# Tuning a nanobody against Darcynin 1

The starting design was a 118-residue nanobody modelled against Darcynin 1, a protein from Pseudomonadota. Every structure here, and every gain, loss or neutral result, was a computational estimate rather than a measurement.

Target sequence: MTAAKPPVFTLFMLLRSQPAWLALSRAERGAYVAAEVSPILARWPQVGLRFYDAEAFSGRCTDLMVFETADLQAYAFLIDALRDTAFLGRPYFEVLEIIPALEDGYKACEAAA

Starting nanobody: QVQLQESGGGLVQPGGSLRLSCIASGRGLSEYDFGWFRQVPGKERTFVSGIISEGDPPYYVNSVKGRFTISRDRAKNTVYLQMNSLKPEDTAVYYCAAYKEGSLTAYWGQGTQVTVSS

The predicted pose of the binder on its target:
């Protein structure tokens, strides 16, 4: 009997930087992330995260956060915590859309058969 | 992975000086920005000063400009905070942090106590 592994979701969060964020110096932005955002991410290490600058490529969004996890409850707790900070709460970034996806989902379906 | 260890804290009279050191170890240290933060019991940790990995001048919050100087010795993997003209409101635990743009992971030291009292 083969147990299926829980699926790994990739969640693409499209962001628009706001004037309050743009007013910060590079040093202030780095310090803010280190002090206020990084501790939140450390509480849920099962949620992988990368941050991308999309401004040169997209007319829709300025930045992209990409989350990877098999634990959507942890993802939800992480997002709730971020909403309580200036990152999403002031906000420094407006959330335009969140697009959940599965990499090669058909392969997991075939393995379960 | 980066490990940080602060030292140099202590008790000093108002107007005095202290030099904090933060020794870093790990891989890719040249890619990291470094910052000093401080925390008073019962309050949030606050940014004091930062040094960017390349090209940019150091940053200081207004309350320490002209009194504190951050510097980096790349050969020793050490970041310093020279604190002159210390005031009682500078009393706090001082933390060193390493972080870089594009990564949301930060590394922190254990902190060093600075007490400014007569």
């Amino acid at each position: 009997m083969t147990a299926a592994k829980p699926p790994v979701f990739t969640l693409f969060m499209l962001l628009r930087s706001q004037p309050a964020w743009l007013a910060l110096s590079r040093a202030e932005r780095g310090a803010y992330v280190a002090a206020e955002v990084s501790p939140i991410l450390a509480r849920w290490p099962q949620v992988g995260l990368r941050f991308y600058d999309a401004e040169a490529f997209s007319g829709r969004c300025t930045d992209l956060m990409v989350f990877e996890t098999a634990d959507l409850q942890a993802y939800a707790f992480l997002i709730d915590a971020l909403r309580d900070t200036a990152f999403l709460g002031r906000p420094y970034f407006e959330v335009l859309e969140i697009i959940p996806a599965l990499e090669d989902g058909y392969k997991a379906c075939e393995a379960a058969a | 992975q980066v490990q940080l260890q602060e030292s140099g804290g202590g008790l000093v009279q108002p107007g005095g000086s202290l030099r904090l050191s933060c020794i870093a170890s790990g891989r890719g240290l040249s890619e990291y920005d470094f910052g000093w933060f401080r925390q008073v019991p019962g309050k949030e940790r606050t940014f004091v000063s930062g040094i960017i990995s390349e090209g940019d001048p150091p940053y200081y919050v207004n309350s320490v400009k002209g009194r504190f100087t951050i510097s980096r010795d790349r050969a020793k993997n050490t970041v310093y905070l020279q604190m002159n003209s210390l005031k009682p409101e500078d009393t706090a635990v001082y933390y060193c942090a390493a972080y870089k743009e594009g990564s949301l992971t930060a590394y922190w030291g254990q902190g060093t106590q600075v007490t400014v009292s007569s």

With each chain numbered sequentially rather than by an antibody scheme, the nanobody lay along the target's largely helical stretch from R26 to L41. In CDR2, D56 formed a salt bridge with target R26, I52 and Y59 rested on target A27, and Y59 also touched and hydrogen-bonded to target E28. Framework residues F37, F47 and W108, with Y99 and A106 of CDR3, covered the small target residues G30, A31, A34 and A35. Binder L104 reached target S38, L41 and L49, while binder E44 sat near the similarly charged target E36.

Each step mutated the incumbent, the best design up to that point. Residues belong to the binder unless labelled as the target's.

1. I52F put an aromatic ring in place of the CDR2 isoleucine that lay against target A27. The mutation was predicted to be advantageous, and the variant became the incumbent. F52 kept that contact and also reached target R26. A broad, flat ring can lie along an arginine side chain, which probably explained the gain.

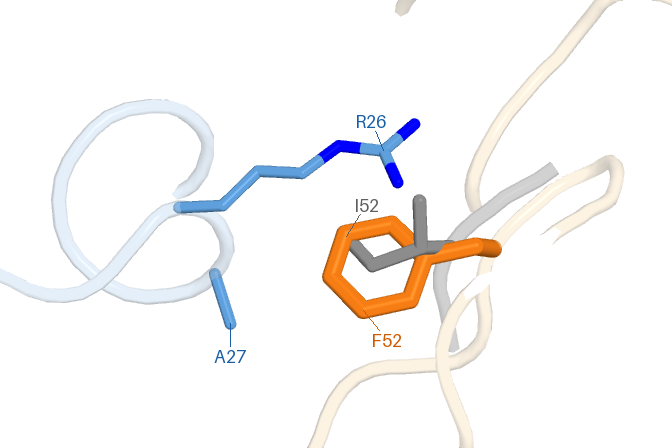
I52F beside target R26 and A27, with the old side chain in gray, the new one in orange and the target's residues in blue. The close-ups each come from a single predicted structure, whose polar contacts are dashed; the discussion ignores those that don't recur across predictions.

2. G102L added a side chain at a CDR3 glycine that had no lasting contact with the target. It was predicted to be tolerated, with no clear benefit, so the incumbent stood. The backbone of L102 hydrogen-bonded to that of target F51, in a strand, but the leucine side chain found no steady packing, perhaps explaining the lack of gain.

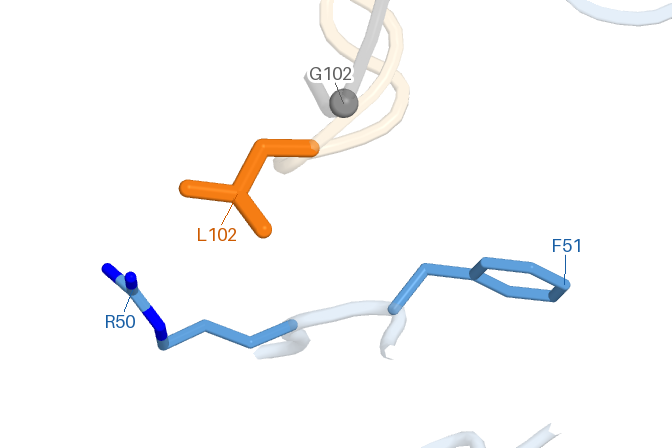
G102L near target R50 and F51.

3. E54L removed a CDR2 charge that only grazed target R26, and A106W enlarged a CDR3 alanine resting on target A34. The pair was predicted to be severely damaging and was dropped. The variant could not be placed reliably on the target. Tryptophan may have been too bulky so close to the helix, although its effect was not separated from that of E54L.

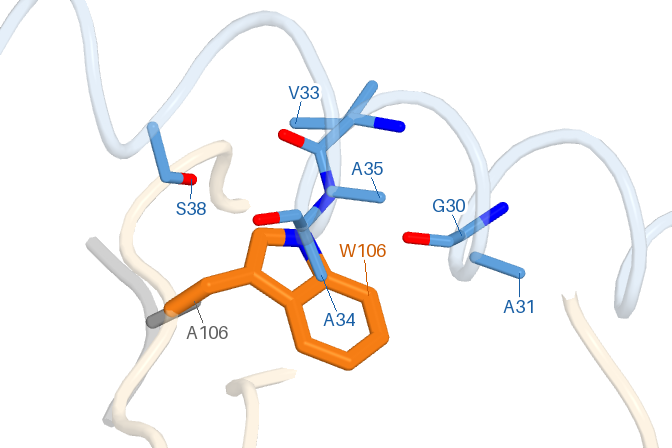
A106W laid onto the earlier pose, near target A34, A35 and S38.

4. F52Y added a hydroxyl to the ring lying on target R26 and A27, while T105S trimmed a CDR3 residue that brushed target S38. Together they were predicted to be damaging, and neither was kept. Both new residues made the same contacts as the old ones, so the contacts did not explain the loss.

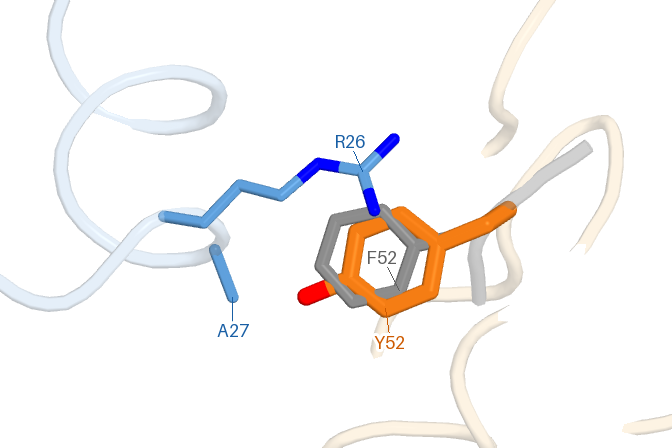
F52Y beside target R26 and A27.

5. F52Y, D56S and Y59M altered much of CDR2: the ring on target R26 and A27, the salt bridge to target R26, and the tyrosine on target A27 and E28. This combination was predicted to be highly damaging, leaving the incumbent in place. No dependable pose emerged. Serine lacks aspartate's charge and methionine lacks tyrosine's hydroxyl, so the loop may have lost its polar anchors.

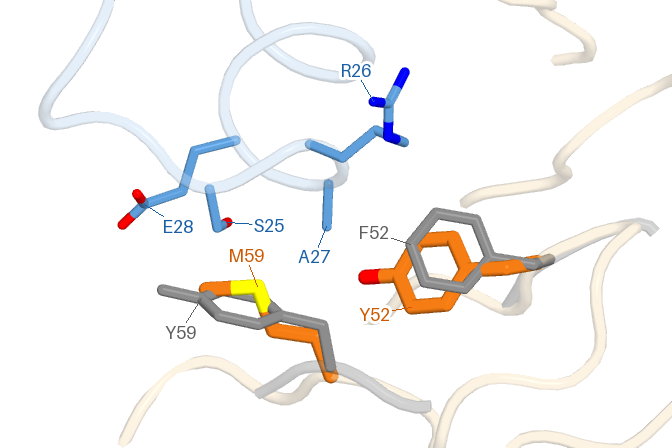
Y59M and F52Y near target R26, A27 and E28.

6. D56Q neutralized the partner of target R26, Y99A removed the ring covering target G30 and A34, and T105Q lengthened the residue skimming target S38. The step was predicted to be damaging and was set aside. Q56 and Q105 made only glancing contact, A99 made none that lasted, and L104 lost its backbone hydrogen bond to target S38. Target R26 gained a salt bridge from D33 and packing from E101, apparently too little compensation.

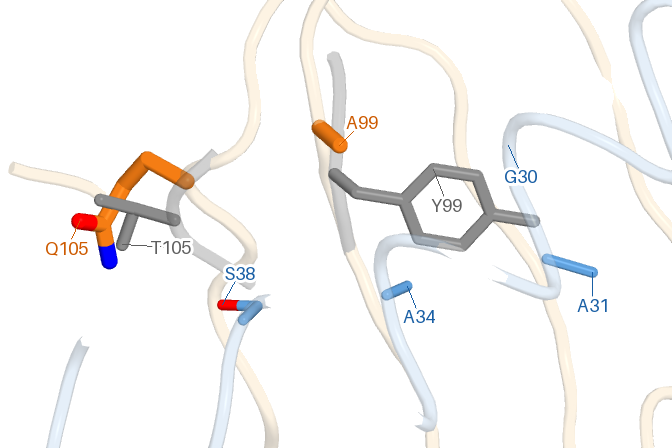
Y99A and T105Q with target G30, A34 and S38.

7. D56S, Y99H and L104F changed the salt bridge to target R26, the ring on target G30 and A34, and the leucine that lay on target L41 and L49 while its backbone bonded to target S38. Predicted to be severely damaging, the set was discarded. S56 lost contact, H99 sat on target G30 and V33, and F104 moved to target F51, F87 and F93. D33 and S53 picked up target R26, but the hydrogen bonds to target E28 and S38 disappeared. The framework contacts changed too, suggesting that the whole nanobody had shifted unfavorably.

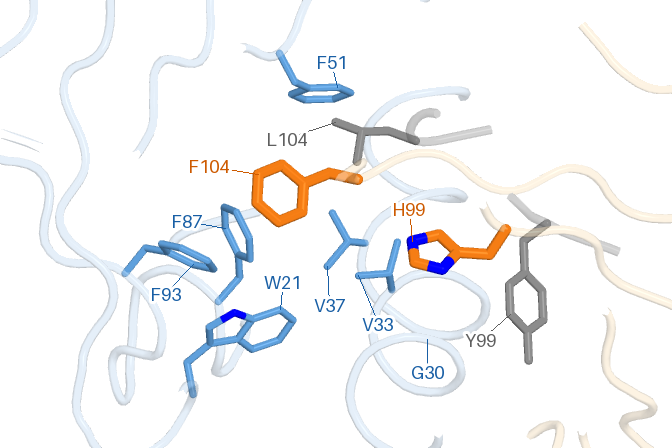
L104F and Y99H among target G30, V33, F51, F87 and F93.

8. F52Y and E54W modified the ring on target R26 and A27 and the glutamate at the fringe of target R26, while Y99E replaced the tyrosine over target G30 and A34. The incumbent stayed, as these mutations were predicted to be strongly damaging. Y52 held only target A27, W54 hardly met the target, and F47 and Y59 lost some packing, though D33 paired with target R26. E99 lay on target G30 and V33, where a charge with no complementary partner may have been costly.

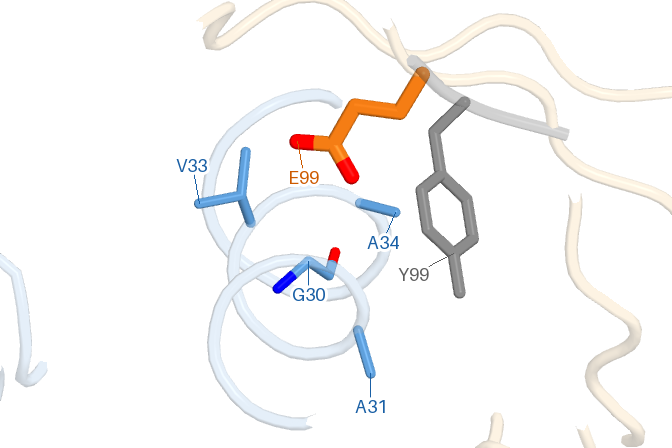
Y99E facing target G30, V33 and A34.

9. E54L replaced the glutamate grazing target R26, D56E lengthened that arginine's salt-bridge partner, and Y99V shrank the residue on target G30 and A34. This variant was predicted to be damaging and went no further. E56 kept the bridge, D33 joined it, and L104 reached target V37 and M65. However, V99 scarcely met the helix, Y59 let go of target E28 and F37 left target A35, losses that plausibly outweighed the additions.

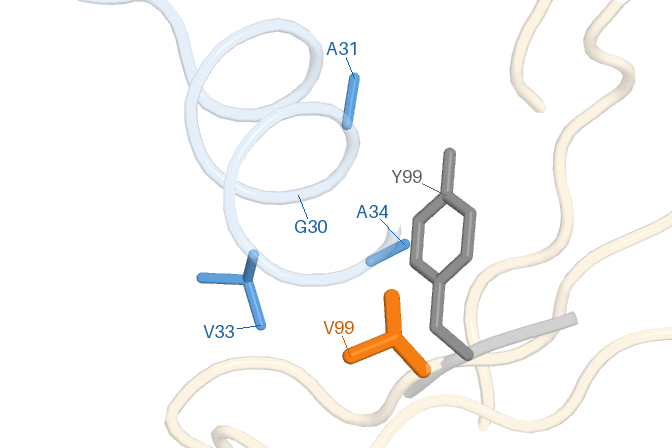
Y99V next to target G30, V33 and A34.

10. E54Y and T105N changed peripheral residues that lightly touched target R26 and S38, respectively. They were predicted to be damaging and were not retained. Y54 had no stable contact, and N105 remained marginal. Removing a negative charge near the arginine may have mattered, but the contacts offered little explanation.

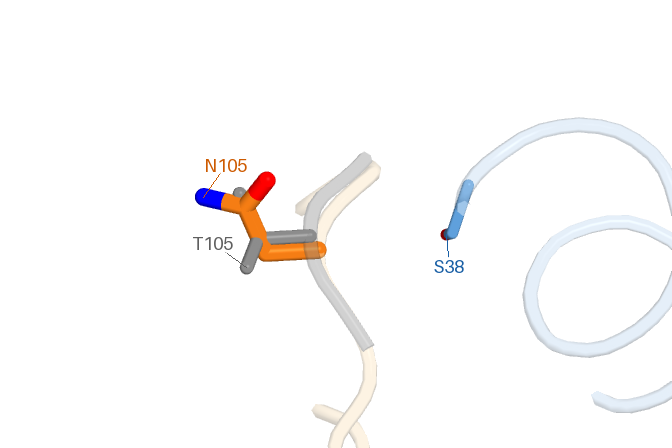
T105N beside target S38.

11. D56A removed the carboxylate paired with target R26, and Y99N put a small amide in place of the ring on target G30 and A34. The effect was predicted to be severely damaging, and the incumbent remained. The model settled on no trustworthy arrangement, possibly because a charge pair and nonpolar packing had been given up together.

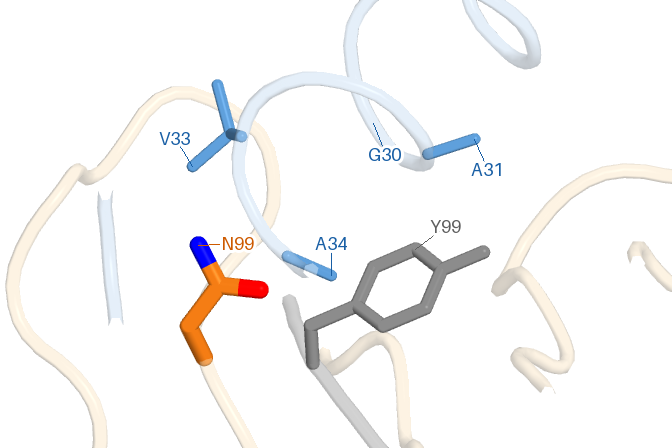
Y99N near target G30, V33 and A34.

12. Y99L replaced the same ring, while L104S put a small polar residue where leucine had contacted target S38, L41 and L49. The pair was predicted to be highly damaging and was rejected. With no reliable pose, new contacts could not be assigned. Serine may have suited the hydrophobic patch poorly, but this step alone could not divide the blame.

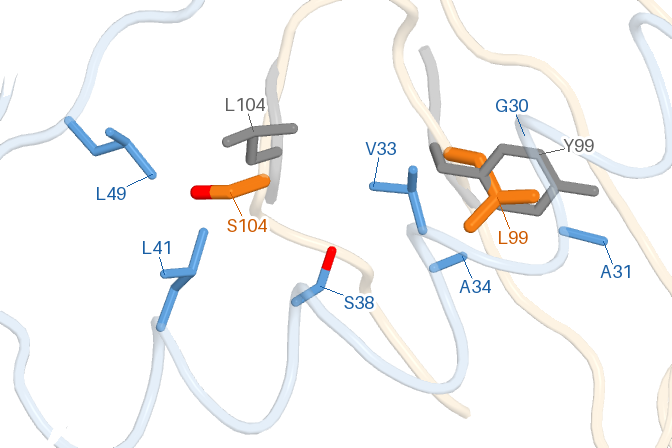
L104S and Y99L laid onto the earlier pose, near target G30, A34, L41 and L49.

13. L104A shortened the leucine on target L41 and L49, whose backbone bonded to target S38. The mutation was predicted to be tolerated, without displacing the incumbent. A104 kept the hydrogen bond and lay against target L49 and F51, while G102 gained a backbone bond to target F51. A large side chain therefore seemed dispensable here, at least with a nonpolar replacement.

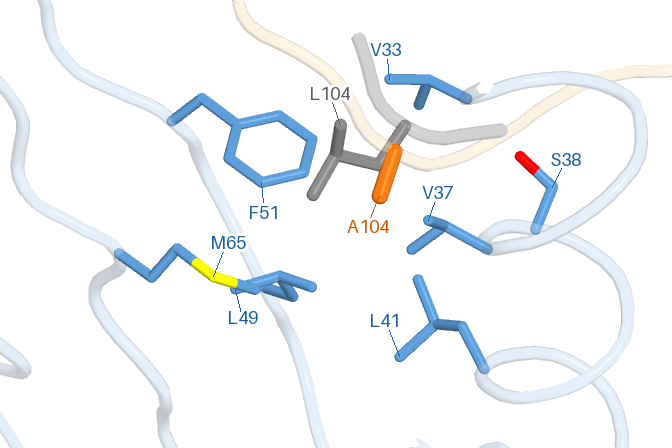
L104A among target S38, L41, L49 and F51.

14. F52K exchanged the ring on target R26 and A27 for a positive charge, and T105I made the residue brushing target S38 hydrophobic. This step was predicted to be strongly damaging, so neither mutation survived. K52 made no steady contact, I105 stayed peripheral, and the salt bridge from D56 to target R26 broke. Repulsion between lysine and arginine, on top of the lost packing, was a likely cause.

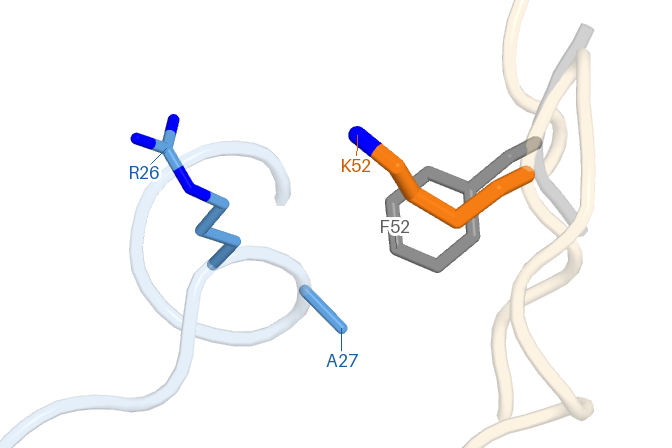
F52K beside target R26 and A27.

15. G102L and S103T changed neighboring CDR3 residues, neither in steady contact with the target. Together they were predicted to be advantageous, and both entered the incumbent. L102 made the backbone bond to target F51 seen in step 2, but now also nestled against target R50 and Y52. T103 only brushed target L41 and L49, and F37 lost target A35. Since G102L alone had been neutral, the beta-branched threonine may have favored an extended backbone that seated the leucine on the strand.

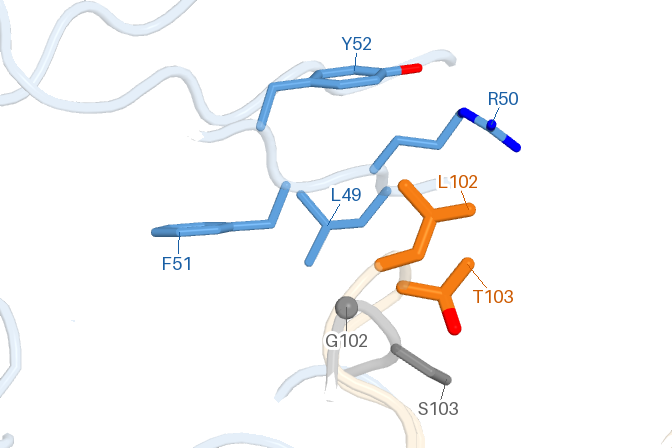
G102L and S103T along target L49, R50, F51 and Y52.

16. S53A changed a CDR2 residue with no lasting contact, Y99L replaced the ring on target G30 and A34, and T105L enlarged the residue grazing target S38. The combination was predicted to be advantageous and was carried forward. A53 still made no steady contact, L99 covered target G30 and V33, and L105 took over target L41 from L104. The backbone bond to target S38 passed from L104 to A106, and E44 no longer sat close to target E36. Target R26 gained a salt bridge from D33 and a backbone hydrogen bond from E54. The leucines probably suited the nonpolar helix face, though no mutation could be credited alone. Y99L had also appeared in step 12, so its effect could not be judged apart from its companions.

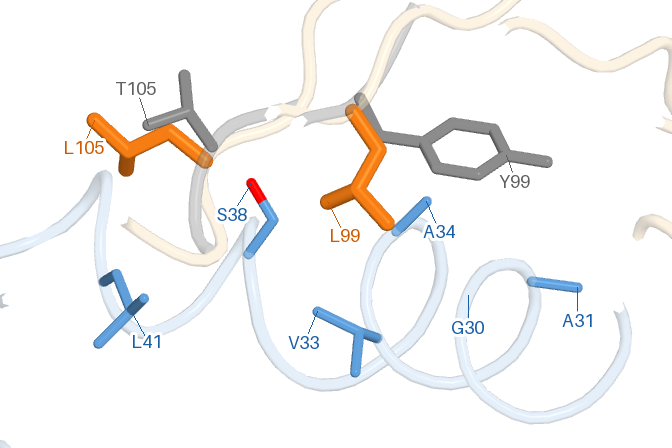
Y99L and T105L with target G30, V33, S38 and L41.

17. D33Y removed the CDR1 salt bridge to target R26, and F52Q replaced the ring on target R26 and A27 with an amide. These mutations were predicted to be severely damaging, and the incumbent held. Y33 lay on target A27 and G30, Q52 touched only target R26, and E54 lost its backbone bond. The new packing apparently could not make up for a looser hold on the arginine.

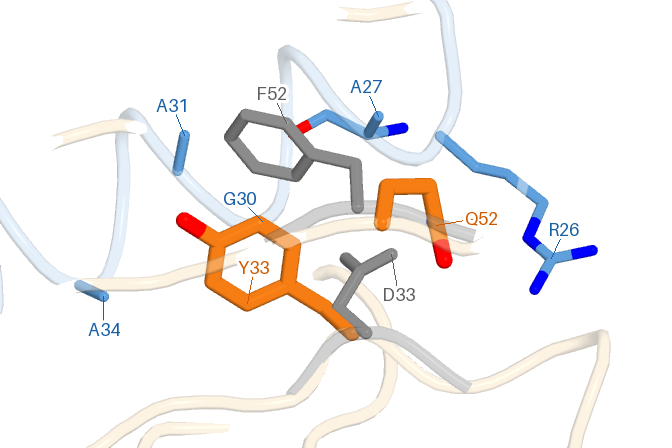
D33Y and F52Q near target R26, A27 and G30, with the old binder laid onto the new pose.

18. E54K reversed the charge of a residue whose backbone bonded to target R26. L102D charged the residue lying along target R50, F51 and Y52, and A106W enlarged the alanine at target A34 and S38. The set was predicted to be highly damaging and was not adopted. No credible pose was found. Charge repulsion, lost hydrophobic packing and crowding at the helix could each have contributed.

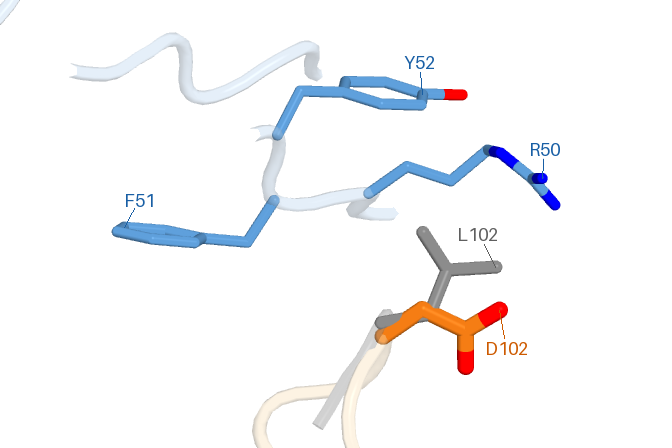
L102D laid onto the earlier pose, beside target R50, F51 and Y52.

The best design overall came from step 16 and carried I52F, S53A, Y99L, G102L, S103T and T105L. Together these were predicted to be strongly advantageous over the start, with a confidently modelled interface.

Final nanobody: QVQLQESGGGLVQPGGSLRLSCIASGRGLSEYDFGWFRQVPGKERTFVSGIFAEGDPPYYVNSVKGRFTISRDRAKNTVYLQMNSLKPEDTAVYYCAALKELTLLAYWGQGTQVTVSS

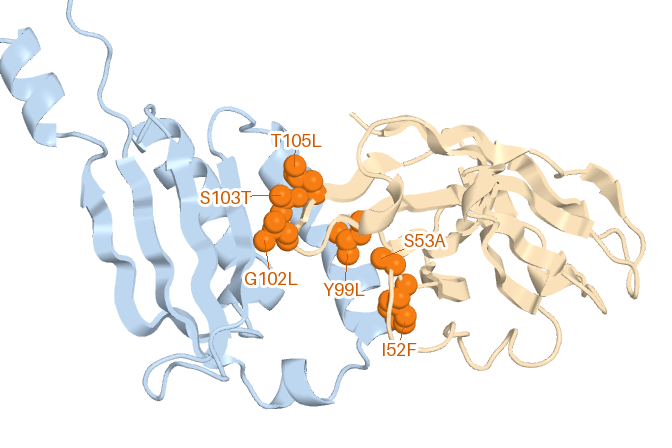
The final complex, with the target in pale blue, the binder in pale orange and the side chains that differ from the start as orange spheres.

At the target's R26 end, the predictions favored phenylalanine at binder position 52 with acidic residues nearby. In the final model, D33 and E101 supplied the salt bridges to that arginine, a role first held by D56, and E54 contributed its backbone. The D33 bridge also appeared in several poorer variants, so it was not sufficient by itself. Y59 held target A27 and E28.

Along the helix, the predictions favored nonpolar cover: framework F37, F47 and W108 over the target's alanines, leucines at 99 and 105, and a small alanine at 106 with its backbone bonded to target S38. At the strand, they favored L102 together with T103, combining a backbone bond to target F51 with side-chain packing. Position 104 accepted either leucine or alanine when changed alone.

The predictions went against variants with lysine near target R26, more polar residues at 52, small or polar residues at 99, aspartate at 102, serine or phenylalanine at 104, or tryptophan at 106. Each of these came with other mutations, so the warnings applied most firmly to the combinations tried.